Client: A tryptophan on a β-strand marks the site on this target, a lipoyl-binding domain-containing protein from Planctomycetaceae.

The target sequence is: MATPILVPPVNSSPQPLKVSLWLTHAGESVATGDRVVELLIPGVTFDVEAPCAGTIISCECQPGMEVTTGMILGWIEPLDSETVSDWNTED

The starting minibinder, 66 residues long, is: SPEEEEYLREIARMGVRMQFEEGMSAEEIRQNIPNQIRAARAAGYAEYSDIMREIYEEAIEEVENQ

The predicted pose of the binder on its target:
Amino acid sequence: MATPILVPPVNSSPQPLKVSLWLTHAGESVATGDRVVELLIPGVTFDVEAPCAGTIISCECQPGMEVTTGMILGWIEPLDSETVSDWNTED
Amino acid sequence: SPEEEEYLREIARMGVRMQFEEGMSAEEIRQNIPNQIRAARAAGYAEYSDIMREIYEEAIEEVENQ
């Protein structure tokens, strides 16, 4: 199943937050920890990171949309559908 | 599908737990449900909109009672 990209905890920051811009687009490959979307908190910005490696399949939250911690921003199709067997191959 | 619905319930519980940990009350979280439905709909889960309020209300009760 696809992996959600969640608004992370932002400790003491006012809610709601806003989407600033997406740093990625649907169809783009990402690795764990890659920056995928920028959020606005009054006075600052921060980047939401990819929770896993995979392909961005949904980034429907548009710039200016209000969001809160724990909300879904988009979805990733995880890379684990590809099998790599090099460590099991003696050639 | 039942598997997708249970997955959405798990995600909702995770998000609600994060909200409680940020210091939000159950009442504040409940008032935020319409925004969460809007965000999920924008992310491509519009077909679940009719049950999303129930999903989040159940998640609030479940996390609150832990």

How do they fit together?

Consultant: Every structure and outcome here is computed, with no measured affinity behind it. The binder's first helix runs from target Met1 to the loop around Pro9 and Val10. Its second helix meets target Thr68 and Met71, and all three helices touch that tryptophan, Trp75. This design is our initial baseline.

Client: What happens with methionine 18 to histidine and glutamate 22 to threonine in the binder?

Consultant: The predicted effect is strongly negative. In the baseline's first helix, Met18 rests against target Pro8, Pro9, Thr69 and Gly70, while Glu22 hydrogen-bonds to the backbone of target Val10. The mutant cannot be placed reliably. Histidine may be too polar for the prolines, or threonine too short to reach the loop.

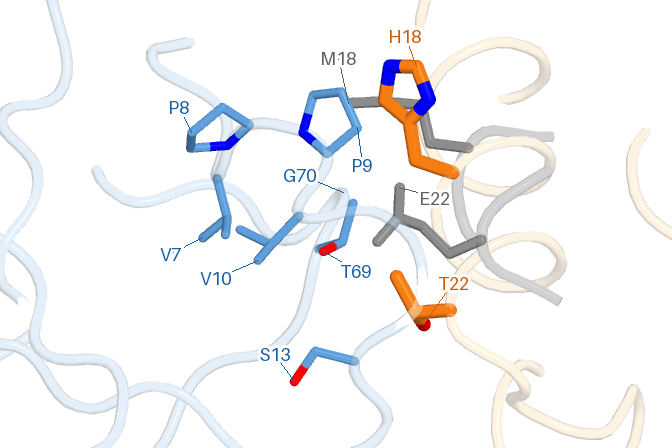
Methionine 18 to histidine and glutamate 22 to threonine, with old side chains gray, new ones orange, and target residues including Pro8, Pro9 and Val10 blue. Only one of the repeated predictions is pictured each time, with dashes for its possible hydrogen bonds; only those that persist from model to model count as bonds in the text.

Client: How about glutamate 22 to glutamine with alanine 39 to lysine?

Consultant: That mutant is a much poorer predicted binder, with no dependable position on the target. Glutamine keeps the reach of Glu22 but loses a charge that suits backbone NH groups. On the second helix, Ala39 sits against target Met71, where a long, charged lysine may fit badly. Either edit could be responsible.

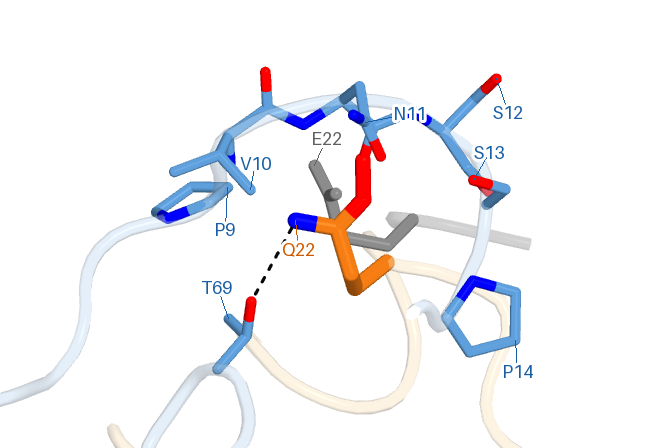
Glutamate 22 to glutamine beside target Pro9, Val10, Asn11 and Thr69.

Client: And glutamate 22 to glutamine paired with tyrosine 7 to glutamate?

Consultant: This pair is expected to reduce affinity. Binder Tyr7, on the first helix, covers target Met1 and hydrogen-bonds to the Ala2 backbone. Glutamate offers no ring for the methionine to lie against, which could matter, but the mutant's contacts are uncertain and Glu22 is lost too.

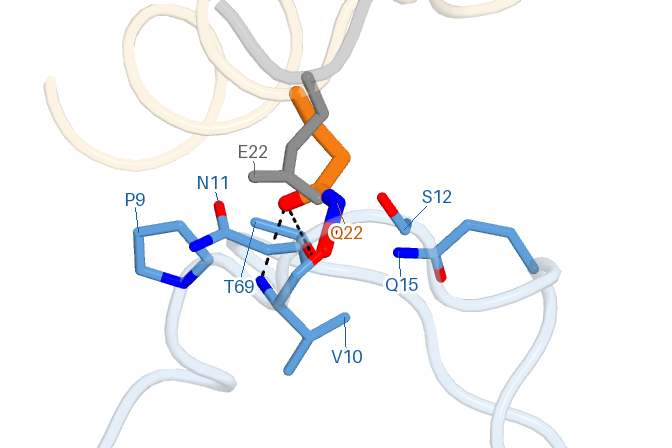
Glutamate 22 to glutamine near target Val10, Asn11, Ser12 and Gln15.

Client: What of glutamate 3 to alanine, methionine 18 to phenylalanine and glutamate 22 to tyrosine?

Consultant: Together they are predicted to weaken binding. Binder Glu3 only grazes target Met1, so the two rings introduced near the target's Pro9 loop seem likelier causes, especially the one replacing a hydrogen-bonding carboxylate. No trustworthy arrangement emerges to settle it.

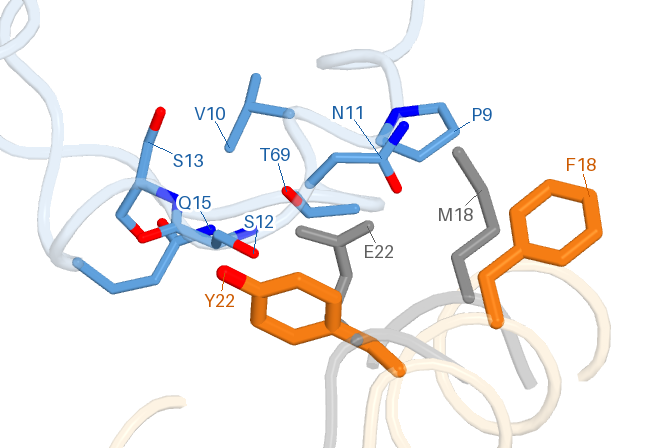
Glutamate 22 to tyrosine and methionine 18 to phenylalanine, overlaid on the baseline pose near target Pro9, Val10 and Thr69.

Client: What about methionine 18 to leucine with glutamine 19 to serine?

Consultant: The predicted effect is strongly positive, and both edits enter the baseline. Leu18 settles against target Leu6 and Pro9, a good hydrophobic match. Ser19 gives up glutamine's hydrogen bond to target Thr68 but keeps the one to the Thr69 backbone. Elsewhere, binder Met24 now meets target Thr69, and binder Gln36 bonds to the target's Gly70 backbone. Shorter side chains may let the helices seat better, though neither edit can take the credit alone.

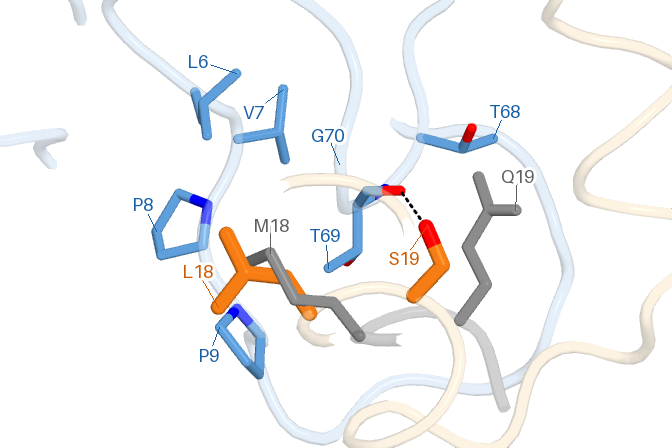
Methionine 18 to leucine and glutamine 19 to serine with target Leu6, Pro9, Thr68 and Thr69.

Client: From there, leucine 18 to isoleucine and glutamate 22 to proline?

Consultant: This mutant is a poorer predicted binder. Ile18 retains target Leu6 and Pro9 and adds Pro8 and Gly70. Pro22, however, touches only target Thr69, whereas Glu22 bonds to the backbone of Val10, Asn11 and Ser12. Losing those bonds probably outweighs the added packing, and proline may also strain the helix.

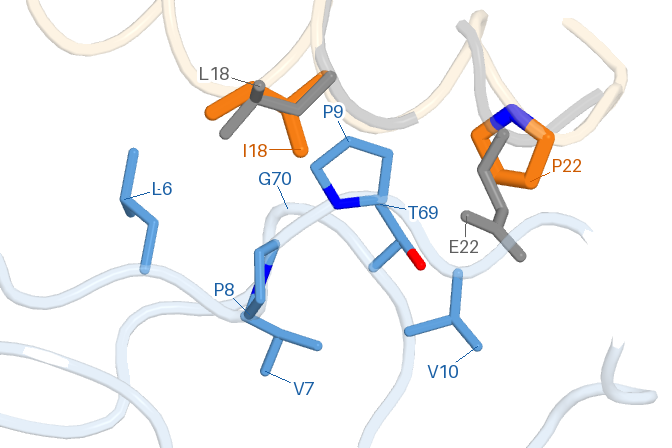
Leucine 18 to isoleucine and glutamate 22 to proline beside target Leu6, Pro8, Pro9 and Thr69.

Client: How does tyrosine 7 to histidine fare with glutamate 64 to arginine?

Consultant: It is expected to enhance affinity, so both edits are carried forward. His7 keeps the packing against target Met1 and the bond to the Ala2 backbone, though it no longer packs against Ala2. Position 64, on the third helix, makes no lasting target contact before or after, and binder Met24 loses touch with target Thr68. These contacts do not explain the gain.

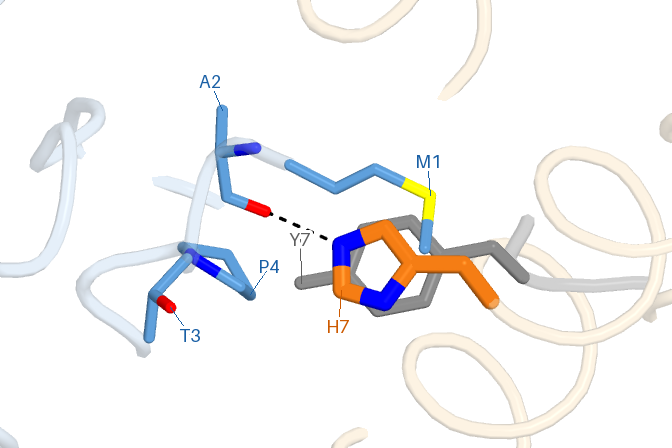
Tyrosine 7 to histidine next to target Met1, Ala2 and Pro4.

Client: Suppose we take glutamate 22 to tryptophan and alanine 39 to valine?

Consultant: Binding is predicted to weaken sharply. Tryptophan cannot mimic the carboxylate at the target's Val10 backbone. Binder Ala39 now lies against target Ile72, its backbone bonded to Trp75, and branched valine might crowd that approach. Both ideas are inferences, since the mutant's placement is unresolved.

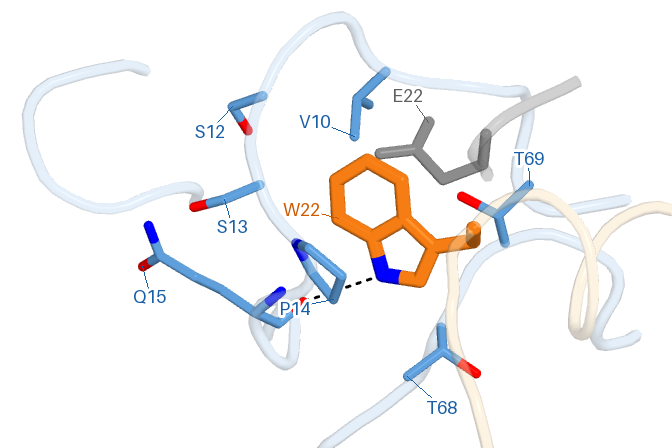
Glutamate 22 to tryptophan near target Val10, Ser12, Gln15 and Thr69.

Client: And asparagine 35 to methionine with tyrosine 45 to tryptophan?

Consultant: The predicted effect is negative and large. On the second helix, Met35 keeps asparagine's contact with target Met71 and adds Met65. On the third, Tyr45 leans on target Trp75, but Trp45 merely brushes target Met1. Binder Glu21 also leaves target Pro9. The larger ring may not fit beside Trp75.

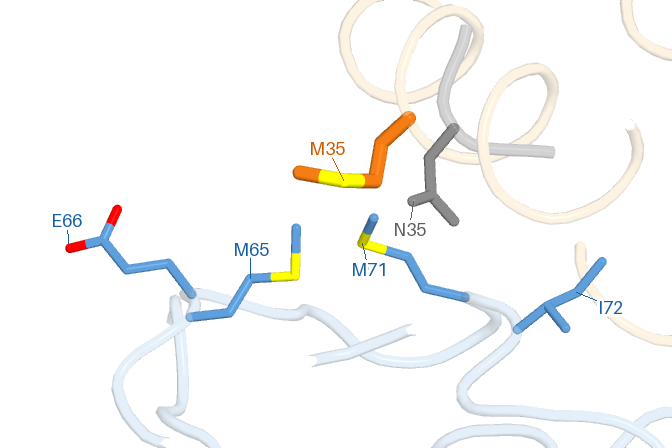
Asparagine 35 to methionine with target Met65, Met71 and Ile72.

Client: What comes of methionine 14 to alanine, glutamate 21 to aspartate and alanine 39 to glutamate?

Consultant: They are expected to reduce affinity greatly. Shortening the first-helix residues removes Met14's light touch on target Pro4 and Leu6, and Glu21's contact with target Pro9. Glu39 trades target Ile72 and Trp75 for hydrogen bonds to Ser58 and the backbone of Glu60 and Cys61. Some packing appears elsewhere, but binder Met24 loses target Thr69 and binder Gln36 loses target Gly70. The new bonds apparently cannot repay those losses.

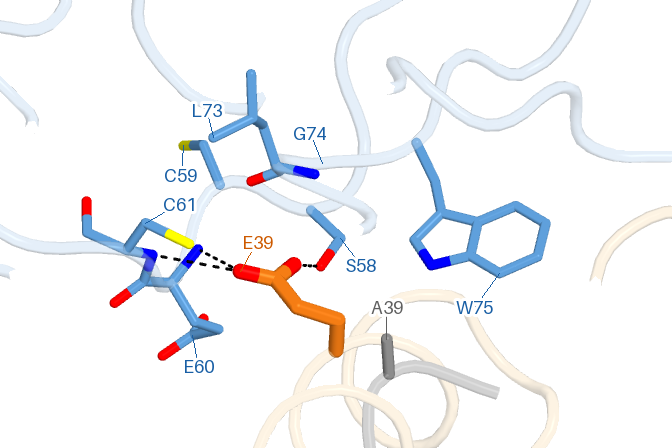
Alanine 39 to glutamate among target Ser58, Glu60, Cys61 and Trp75.

Client: What about glutamate 3 to arginine, leucine 18 to tyrosine and tyrosine 45 to phenylalanine?

Consultant: This mutant is a better predicted binder and becomes the baseline. Arg3 lies against target Met1, which glutamate hardly reaches. Tyr18 adds target Pro8 to Leu6 and Pro9, and aromatic faces generally suit proline rings. Phe45 holds target Trp75 without a hydroxyl. Binder Glu22 also gains a bond to target Thr69, and binder Ala39 meets target Glu60. Each edit's share is unknown.

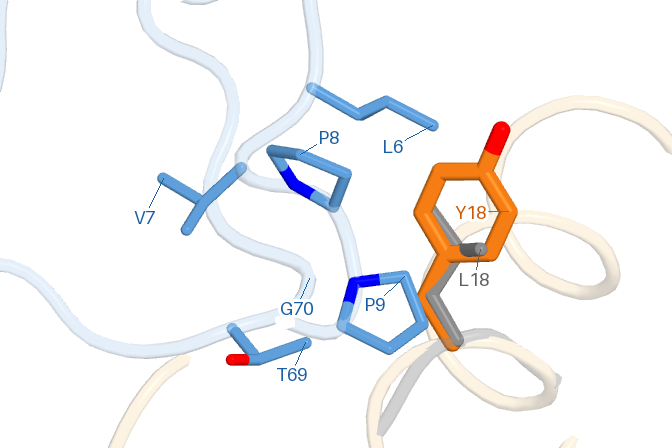
Leucine 18 to tyrosine beside target Leu6, Pro8 and Pro9.

Client: Then glutamate 22 to arginine with phenylalanine 45 to asparagine?

Consultant: That is predicted to weaken binding severely, leaving no credible docked arrangement. Binder Glu22 bonds to target Thr69 and the backbone of Val10 and Asn11, and arginine's side chain cannot accept hydrogen bonds as it does. Asparagine also removes the ring facing target Trp75, so both patches probably suffer.

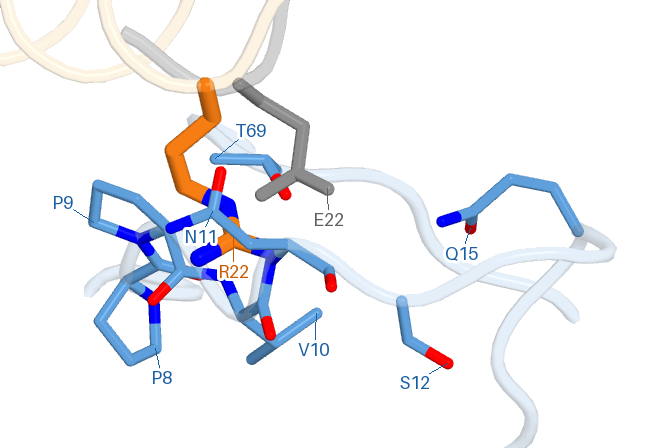
Glutamate 22 to arginine, superimposed on the baseline pose by target Val10, Asn11 and Thr69.

Client: How about glutamine 36 to isoleucine, alanine 42 to leucine and phenylalanine 45 to serine?

Consultant: The result is a far poorer predicted binder whose contacts cannot be assigned. On the second helix, Gln36 bonds to the backbone of target Gly70 and Ile72, which isoleucine's side chain cannot do. Ala42 only skims target Glu60, an unpromising partner for leucine, and serine is probably too small to cover target Trp75.

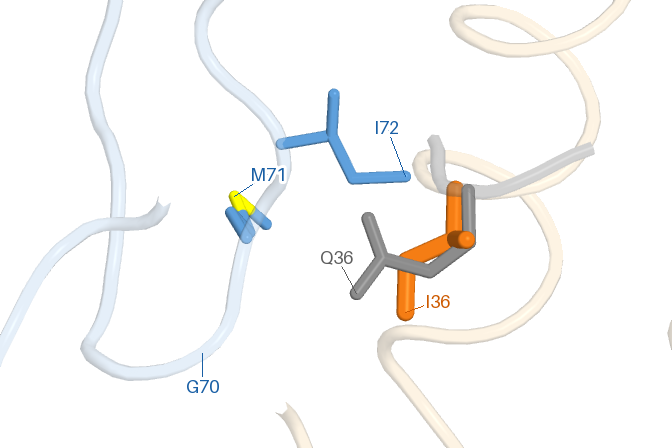
Glutamine 36 to isoleucine, overlaid on the baseline pose at target Gly70, Met71 and Ile72.

Client: And glutamate 4 to aspartate alongside glutamate 22 to arginine?

Consultant: Affinity is expected to fall steeply. Binder Glu4, early in the first helix, touches target Met1, and aspartate might fall short. The mutant has no reliable placement. Arg22 now fares badly with different partners, which casts suspicion on it without isolating it.

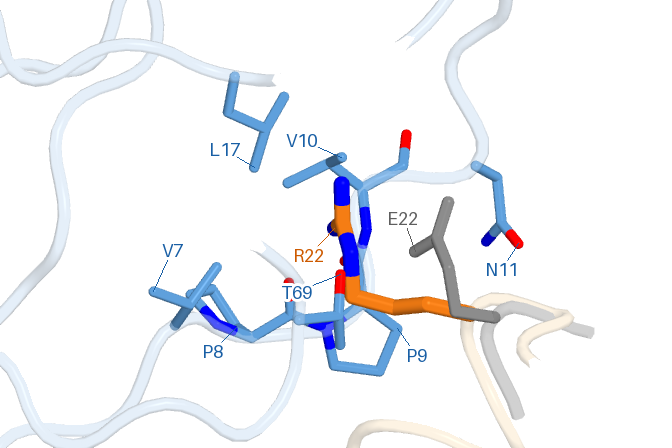
Glutamate 22 to arginine, set on the baseline pose near target Pro9, Val10 and Asn11.

Client: What do arginine 3 to tyrosine and phenylalanine 45 to leucine do?

Consultant: Their predicted effect is strongly negative. Tyr3 loses arginine's contact with target Met1, and Leu45 meets Met1 instead of target Trp75. Binder Asn32 also loses its bond to the target's Thr69 backbone, and binder Ala39 leaves target Glu60. Hydrophobicity alone may be insufficient at position 45.

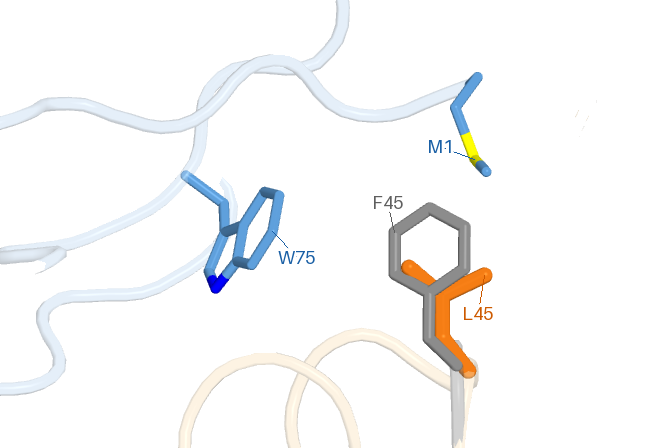
Phenylalanine 45 to leucine with target Met1 and Trp75.

Client: What about histidine 7 to glutamate and asparagine 32 to phenylalanine?

Consultant: They are predicted to weaken binding greatly. Glutamate removes the ring lying on target Met1. On the second helix, Asn32 touches target Met71 and bonds to Thr68 and the Thr69 backbone; phenylalanine adds bulk and cannot make those bonds. With the mutant's position uncertain, either loss is a plausible cause.

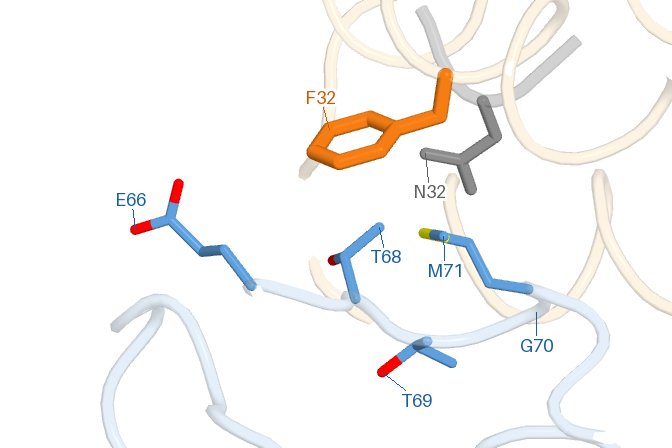
Asparagine 32 to phenylalanine near target Thr68, Thr69 and Met71.

Client: Which design comes out best overall?

Consultant: The one carrying Arg3, His7, Tyr18, Ser19, Phe45 and Arg64, a much better predicted binder than the start, with a confidently modelled interface.

Its sequence is: SPREEEHLREIARMGVRYSFEEGMSAEEIRQNIPNQIRAARAAGFAEYSDIMREIYEEAIEEVRNQ

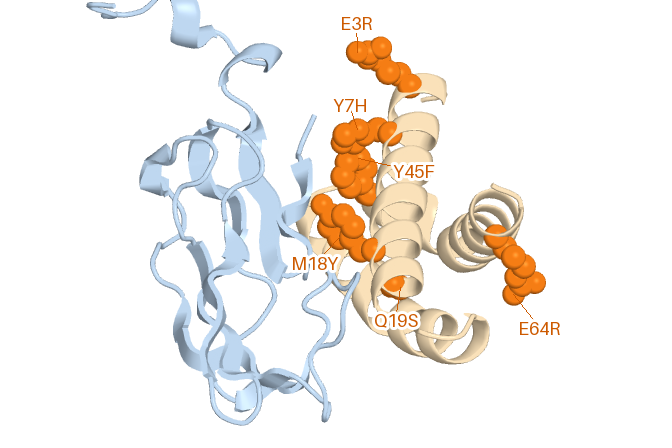
The whole final complex, with the target pale blue, the binder pale orange and side chains that differ from the start as orange spheres.

Client: So what does this target want from a binder?

Consultant: The edits all come in groups, so these preferences are inferred. The predictions favor hydrophobic cover for target Leu6 and Pro9 from leucine or tyrosine at binder position 18, and phenylalanine or tyrosine at 45 against target Trp75, supported by binder Ile11 and Ala43. Histidine or tyrosine at 7 suits target Met1 and Ala2.

They also favor polar side chains that reach the target's backbone: binder Glu22 at Val10 and Asn11, binder Ser19 and Asn32 at Thr69, and binder Gln36 at Gly70 and Ile72. Every mutant lacking Glu22 is a poorer predicted binder. The predictions likewise argue against enlarging binder Ala39, making 32 or 36 hydrophobic, putting glutamate at 7, or exchanging the single ring at 45 for tryptophan or a nonaromatic side chain.